A leucine near the end of a helix is the landmark of this site, with a proline-bearing loop and a strand close by. The target is an HMA domain-containing protein from Actinomycetes, possibly just one domain of it, and the binder is a 126-residue nanobody. All structures and binding outcomes here are computed rather than measured, and may be mistaken.

Target sequence: MNKTFEVKGMTCGHCEGRVTSEILTIPGVTEVIASAEKANVIVESEVEISQESIELAVQRAGYSVVK

Starting nanobody: QVQLVESGGGLVQAGGSLRLSCAVSGRTDSVREVGWFRQAPGKEREFVATINLVSDLTLYADSVKGRFTISRDTAKNMVFLQMNSLKIEDTALYYCAVWTLRIRPSGSRRLDLDYWGQGTQVTVSS

Predicted structure:
């Protein structure tokens, strides 16, 4: 599965790394590409990942998903 | 390289319990997630359970929720699958597998599922 989430507050490459690292802790996630330039994150997974799980991971990184 | 050794399989009556073990060794610094898969004769290999080693969060296939529990012993690099209330349809060859972290030159991060054990047989009889 491949899903894109809009993320506000990412302003640099370090922000991308924090978001990526948090999302990779969700079981079933296989690849993460965070882009501060596009203000989004692309998540690839083997199973359906809940919106809530993504929102919490992004929040732990210090940012927020745009609903 | 990562080496995986499963143990604990066997013959058990329906309703019984069995605990599988997976010993993970070798170059384990990049290992991030460990899971169990199973394959019955004539069926595709299917996901059973996984545990993320950074968060300790777990995920289960619907068919095993409430009956199987995945856990780990960090000190010994061991992952376990406790199987309770076993059913005949749980009969399969059970594999331990690991996802390892790869950081791409592009900056993306991915988990590669490249290492598998040889499998341990679980047979549930009536």
């Amino acid at each position: 599965m491949n899903k894109t989430f809009e993320v506000k507050g990412m302003t640099c490459g370090h922000c991308e790394g924090r978001v990526t690292s948090e999302i990779l802790t969700i079981p079933g996630v296989t690849e993460v590409i965070a882009s501060a330039e596009k203000a989004n994150v692309i998540v690839e997974s083997e199973v359906e990942i809940s919106q809530e799980s993504i929102e919490l991971a992004v929040q732990r990184a210090g940012y927020s998903v745009v609903k | 390289q990562v080496q995986l050794v499963e143990s604990g399989g066997g013959l058990v009556q329906a309703g019984g319990s069995l605990r599988l073990s997976c010993a993970v060794s070798g170059r384990t610094d990049s290992v991030r997630e460990v899971g169990w898969f199973r394959q019955a004769p004539g069926k595709e290999r299917e996901f059973v359970a996984t545990i993320n080693l950074v968060s300790d969060l777990t995920l289960y296939a619907d068919s095993v929720k409430g009956r199987f529990t995945i856990s780990r012993d960090t000190a010994k690099n061991m992952v376990f699958l406790q199987m309770n209330s076993l059913k005949i349809e749980d009969t399969a060859l059970y594999y331990c597998a690991v996802w390892t972290l790869r950081i791409r030159p592009s900056g993306s991060r991915r988990l590669d599922l490249d290492y598998w054990g040889q499998g341990t047989q679980v047979t549930v009889s009536s």

Numbering runs sequentially along each chain, not by an antibody scheme. The binder's CDR2 starts out against target L24, T25, P27 and V47, while CDR3 reaches the helix at T20, S21 and L24 and follows the strand from T30 to I33. Each step mutates the best binder so far, the working design.

## Step 1: N52→T + S55→L

In CDR2, N52 and S55 hydrogen-bond to the backbone of target L24 and T25, respectively, and both rest against T25. With both mutations, the binder likely ranks far below the working design. No reliable pose emerges. Leucine cannot replace serine's side-chain hydrogen bond and threonine is shorter than asparagine, so either could be responsible.

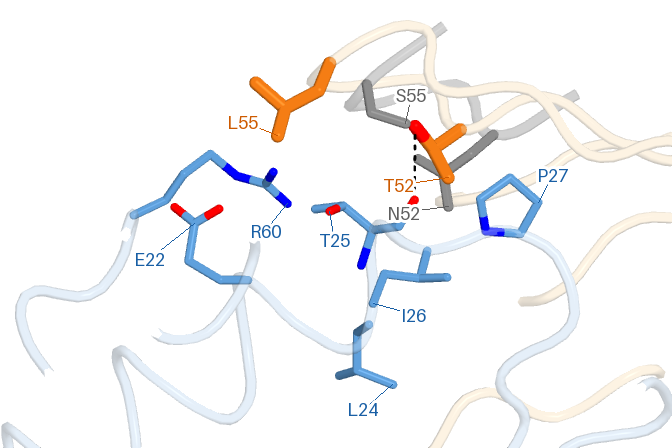
N52→T + S55→L near target L24, T25 and P27, with old side chains gray, new ones orange and target residues blue. The close-ups each come from a single predicted structure, whose polar contacts are dashed; the text goes by what most predictions agree on, which may be fewer bonds.

## Step 2: L59→I

Binder L59 nestles against target P27 and V47. Binding is predicted to suffer with isoleucine, and the pose is uncertain. Both residues are hydrophobic and equal in size, so isoleucine's earlier branch point may be the problem.

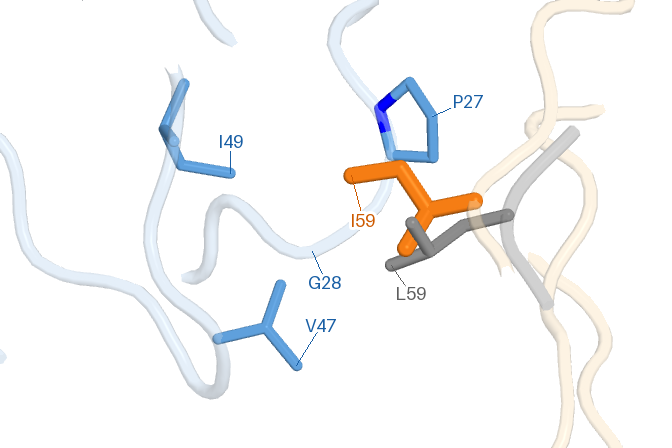
L59→I beside target P27 and V47.

## Step 3: R109→W

In CDR3, R109 lies across target T20 and L24, hydrogen-bonds to S21 and pairs its backbone with V32. Taken alone, the tryptophan variant is predicted to bind more tightly, and it becomes the working design. W109 keeps the backbone bond and covers T20, S21 and L24. Its broad rings probably bury this uncharged helix surface well enough to outweigh the lost bond to S21.

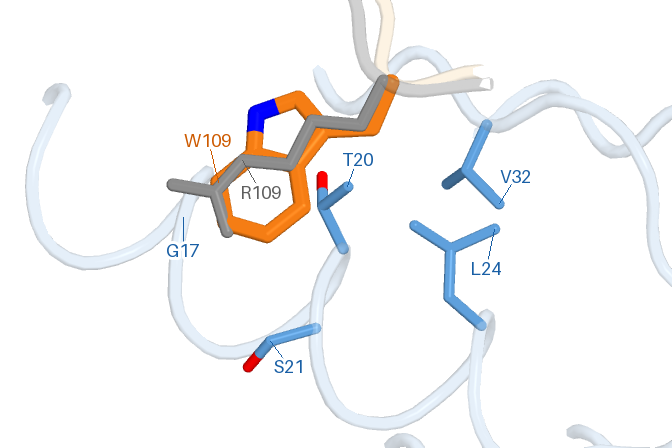
R109→W among target T20, S21, L24 and V32.

## Step 4: S108→A

Binder S108 hydrogen-bonds to target E31 and touches both E31 and I33. With alanine, the binder likely ranks alongside the working design, which stays as it is. A108 keeps both packing contacts, suggesting that the hydroxyl adds little.

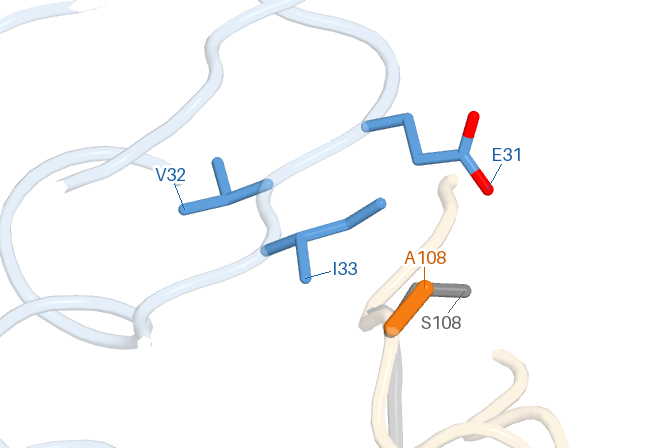
S108→A beside target E31 and I33.

## Step 5: L59→I + R104→K

L59 contacts target P27 and V47, while CDR3's R104 forms a salt bridge with target E31. Together, the mutations are predicted to hurt binding. K104 keeps its bridge, but I59 no longer reaches V47, and binder R110 loses its own bridge to E31. Step 2 makes isoleucine the likelier cause.

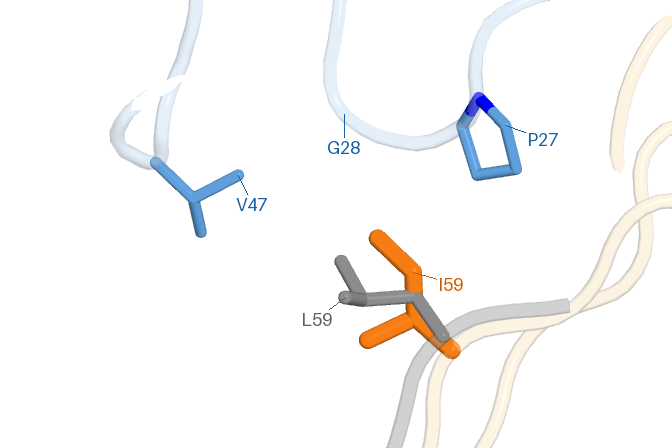
L59→I near target P27, G28 and V47.

## Step 6: L57→R + W109→L

Binder L57 leans on target P27, and W109 covers the helix. This variant is expected to bind far less tightly than the working design. Its pose is unresolved. A charge beside proline and a smaller side chain on the helix could each weaken nonpolar packing.

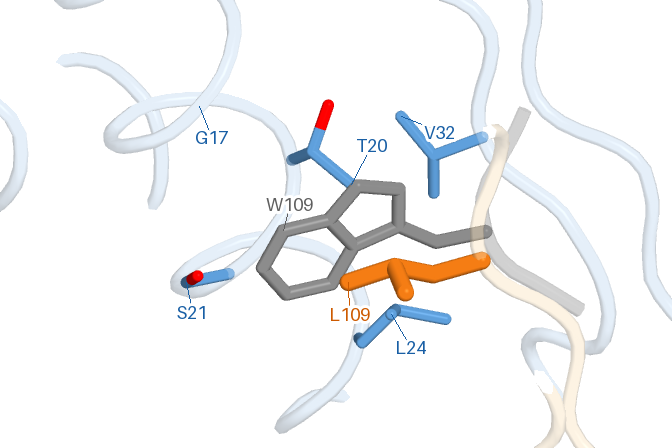
W109→L facing target T20, S21 and L24.

## Step 7: S106→G

S106 in CDR3 has no lasting contact with the target. Glycine likely leaves the binder level with the working design, and is not kept. G106 makes no steady contact either. Binder R110's bridge to target E31 disappears, hinting that it is dispensable.

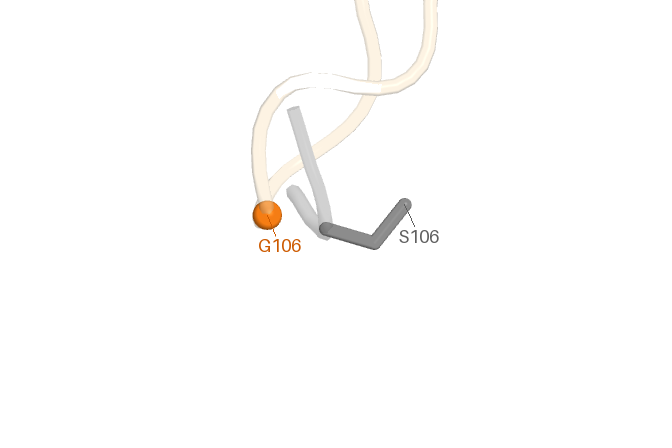
S106→G, with no target residue near enough to draw.

## Step 8: L59→F + W99→F

L59 sits on target P27 and V47, whereas CDR3's W99 has no steady target partner. The pair is predicted to hurt binding badly. No trustworthy pose remains. Phenylalanine may be too bulky at 59, though the change at 99 could also disturb CDR3.

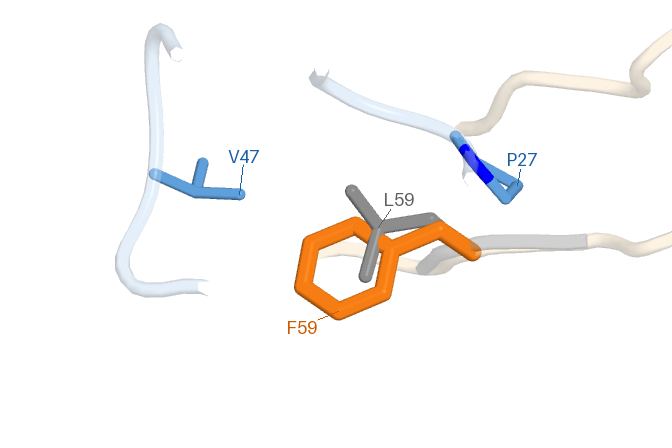
L59→F near target P27 and V47, with the variant laid onto the earlier design's pose.

## Step 9: R110→K

Binder R110 lies against target E31 and forms salt bridges with E31 and E44. The lysine variant is predicted to bind about as tightly as the working design, which keeps arginine. K110 still touches E31 but makes neither bridge, perhaps at little cost because water competes well for exposed charges.

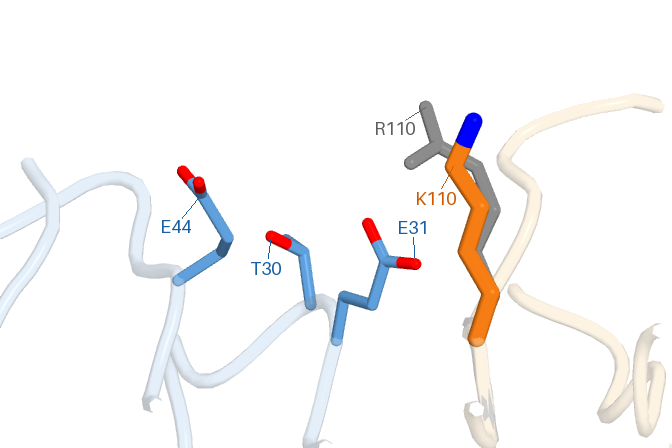
R110→K near target T30, E31 and E44.

## Step 10: E33→T + S108→Y

The binder's E33, in CDR1, only grazes target P27 and G28, while S108 sits against target E31 and I33. With both mutations, the binder likely ranks far below the working design. The model finds no convincing pose. Tyrosine may crowd the strand, but this step cannot separate the two changes.

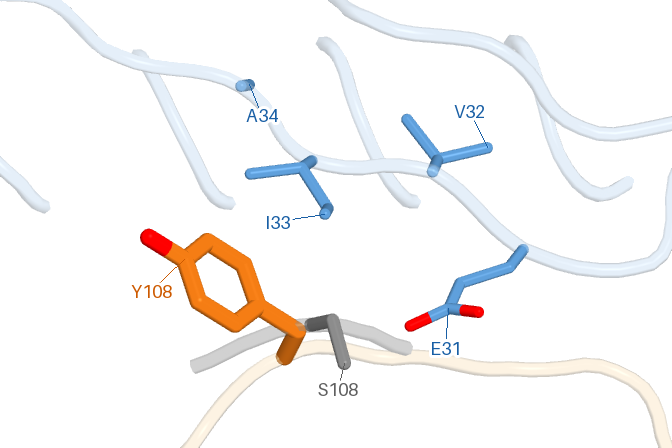
S108→Y near target E31, V32 and I33.

## Step 11: S108→F

Now S108, with its hydrogen bond to target E31 and contact with I33, changes alone. Phenylalanine is predicted to weaken binding sharply, again leaving no reliable pose. Serine and alanine fit while both variants with a ring fail, which points to limited room.

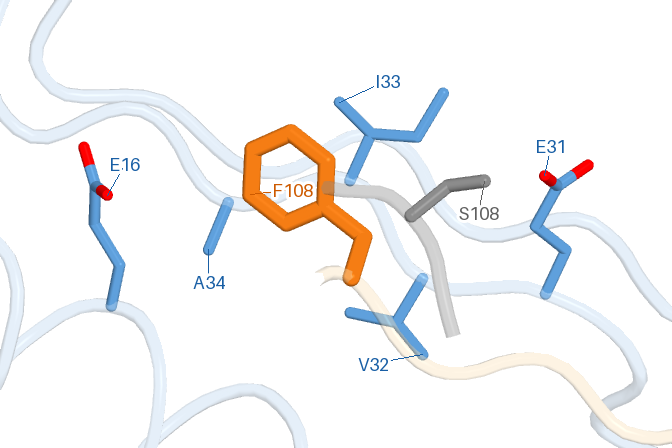
S108→F near target E31, I33 and A34.

## Step 12: R104→L + W109→Y

R104 pairs with the charge of target E31, and W109 spans T20, S21 and L24. The double mutant is predicted to bind far less tightly than the working design. Its placement is uncertain. Either the missing positive charge or a smaller ring on the helix could account for that.

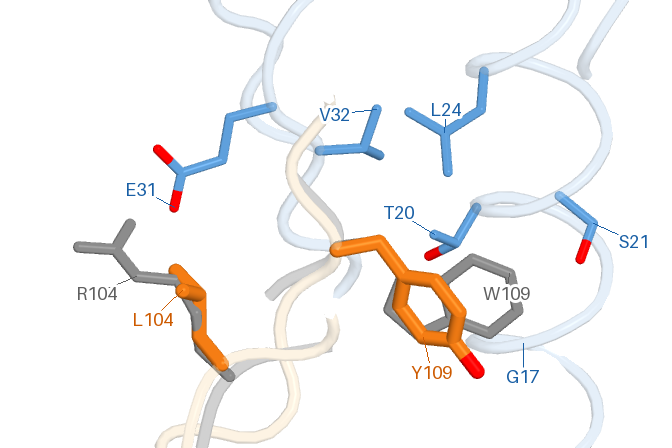
R104→L + W109→Y with target T20, S21, L24 and E31.

## Step 13: V54→A + W99→R

V54 in CDR2 touches target T25, and W99 has no lasting target contact. With these mutations, the binder likely ranks above the working design, and both are carried forward. A54 only brushes T25, while R99 gains a salt bridge to target E46. That new pairing is a plausible source of the gain, though neither mutation is tested alone.

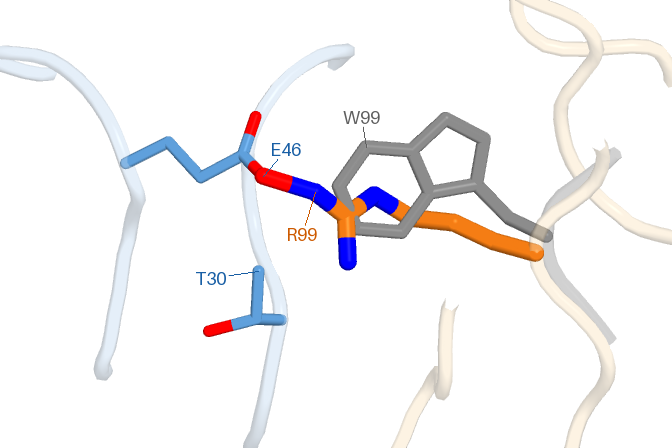
W99→R near target T30 and E46.

## Step 14: T50→M + N52→H

Binder T50 skims target P27, and N52 hydrogen-bonds to the L24 backbone while touching T25. The predicted effect is a large loss of binding. H52 retains both contacts and M50 grazes target G28, but binder S55 stops packing against T25 and binder E33 loses a hydrogen bond to the G28 backbone. The larger side chains may displace their neighbors, though the contacts hardly explain so steep a drop.

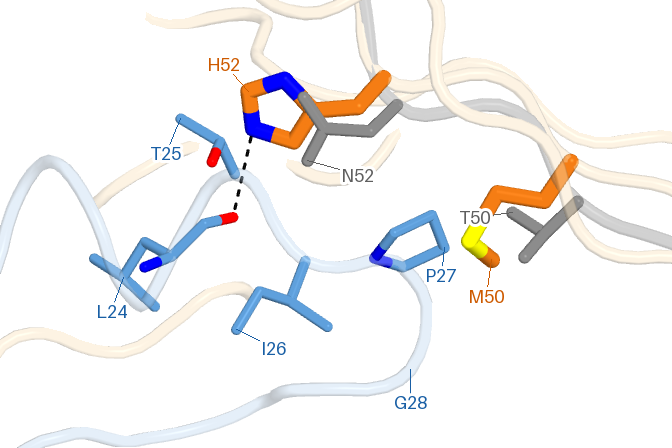
T50→M + N52→H along target L24 to G28.

## Step 15: R104→L + S108→A

R104 and S108 both engage target E31, by a salt bridge and a hydrogen bond, and S108 also touches I33. This variant is expected to bind more tightly, and it becomes the working design. L104 has only a glancing contact with E31, A108 still rests on E31 and I33, and binder E33 loses its bond to the G28 backbone. These contacts do not explain the gain. Leucine's acceptability here does make W109→Y the stronger suspect in step 12.

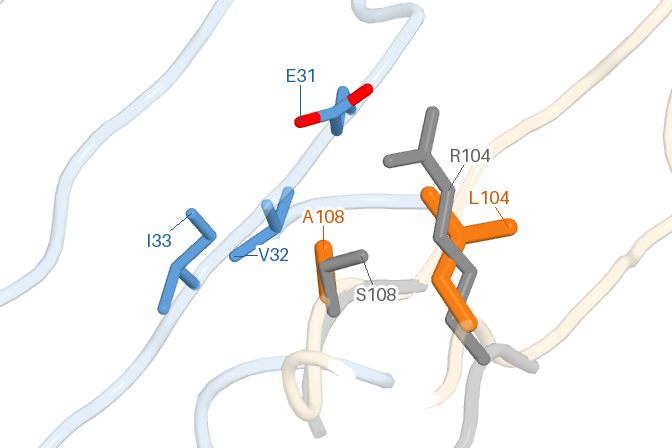
R104→L + S108→A beside target E31, V32 and I33.

## Step 16: L111→Y

In CDR3, L111 rests on target L24 and pairs its backbone with T30. With tyrosine, the binder likely ranks far below the working design. Y111 keeps those contacts, adds packing against T30 and hydrogen-bonds to the L24 backbone, yet binder S55 loses its packing against T25. The ring may be pushing CDR2 out of position.

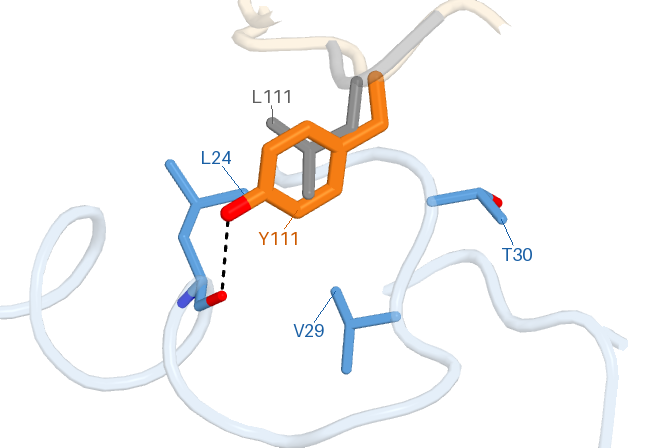
L111→Y among target L24, V29 and T30.

## What this target wants

The best design is the one from step 15, carrying V54→A + W99→R + R104→L + S108→A + R109→W. It is predicted to bind far better than the start, with a confidently modelled interface.

Final nanobody: QVQLVESGGGLVQAGGSLRLSCAVSGRTDSVREVGWFRQAPGKEREFVATINLASDLTLYADSVKGRFTISRDTAKNMVFLQMNSLKIEDTALYYCAVRTLRILPSGAWRLDLDYWGQGTQVTVSS

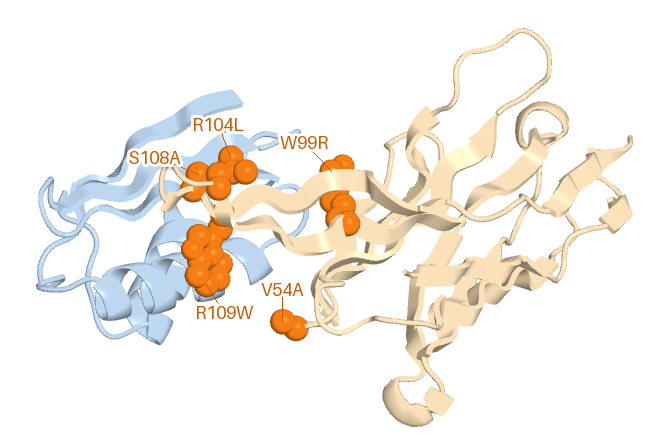
The final complex, with the target pale blue, the binder pale orange and side chains that differ from the start as orange spheres.

The predictions favor tryptophan at binder position 109 over target T20, S21 and L24, the one gain traced to a single mutation. Around it, they favor a small residue at 108 and leucine at 111, with the backbones of 109 and 111 bonded to target V32 and T30. In CDR2, the favored design keeps compact, polar N52 and S55 at the helix end, L57 on target P27, and L59 on P27 and V47.

Arginine at 99, facing target E46, looks useful, although it arrives together with A54. Side-chain bonds to target E31 appear optional. The changes to avoid are rings at 108 or 111 and isoleucine at 59, and, less certainly, bulkier residues at 50, 52, 55 or 59 and smaller ones at 109. At this site, the predictions reward a close fit more than additional contacts.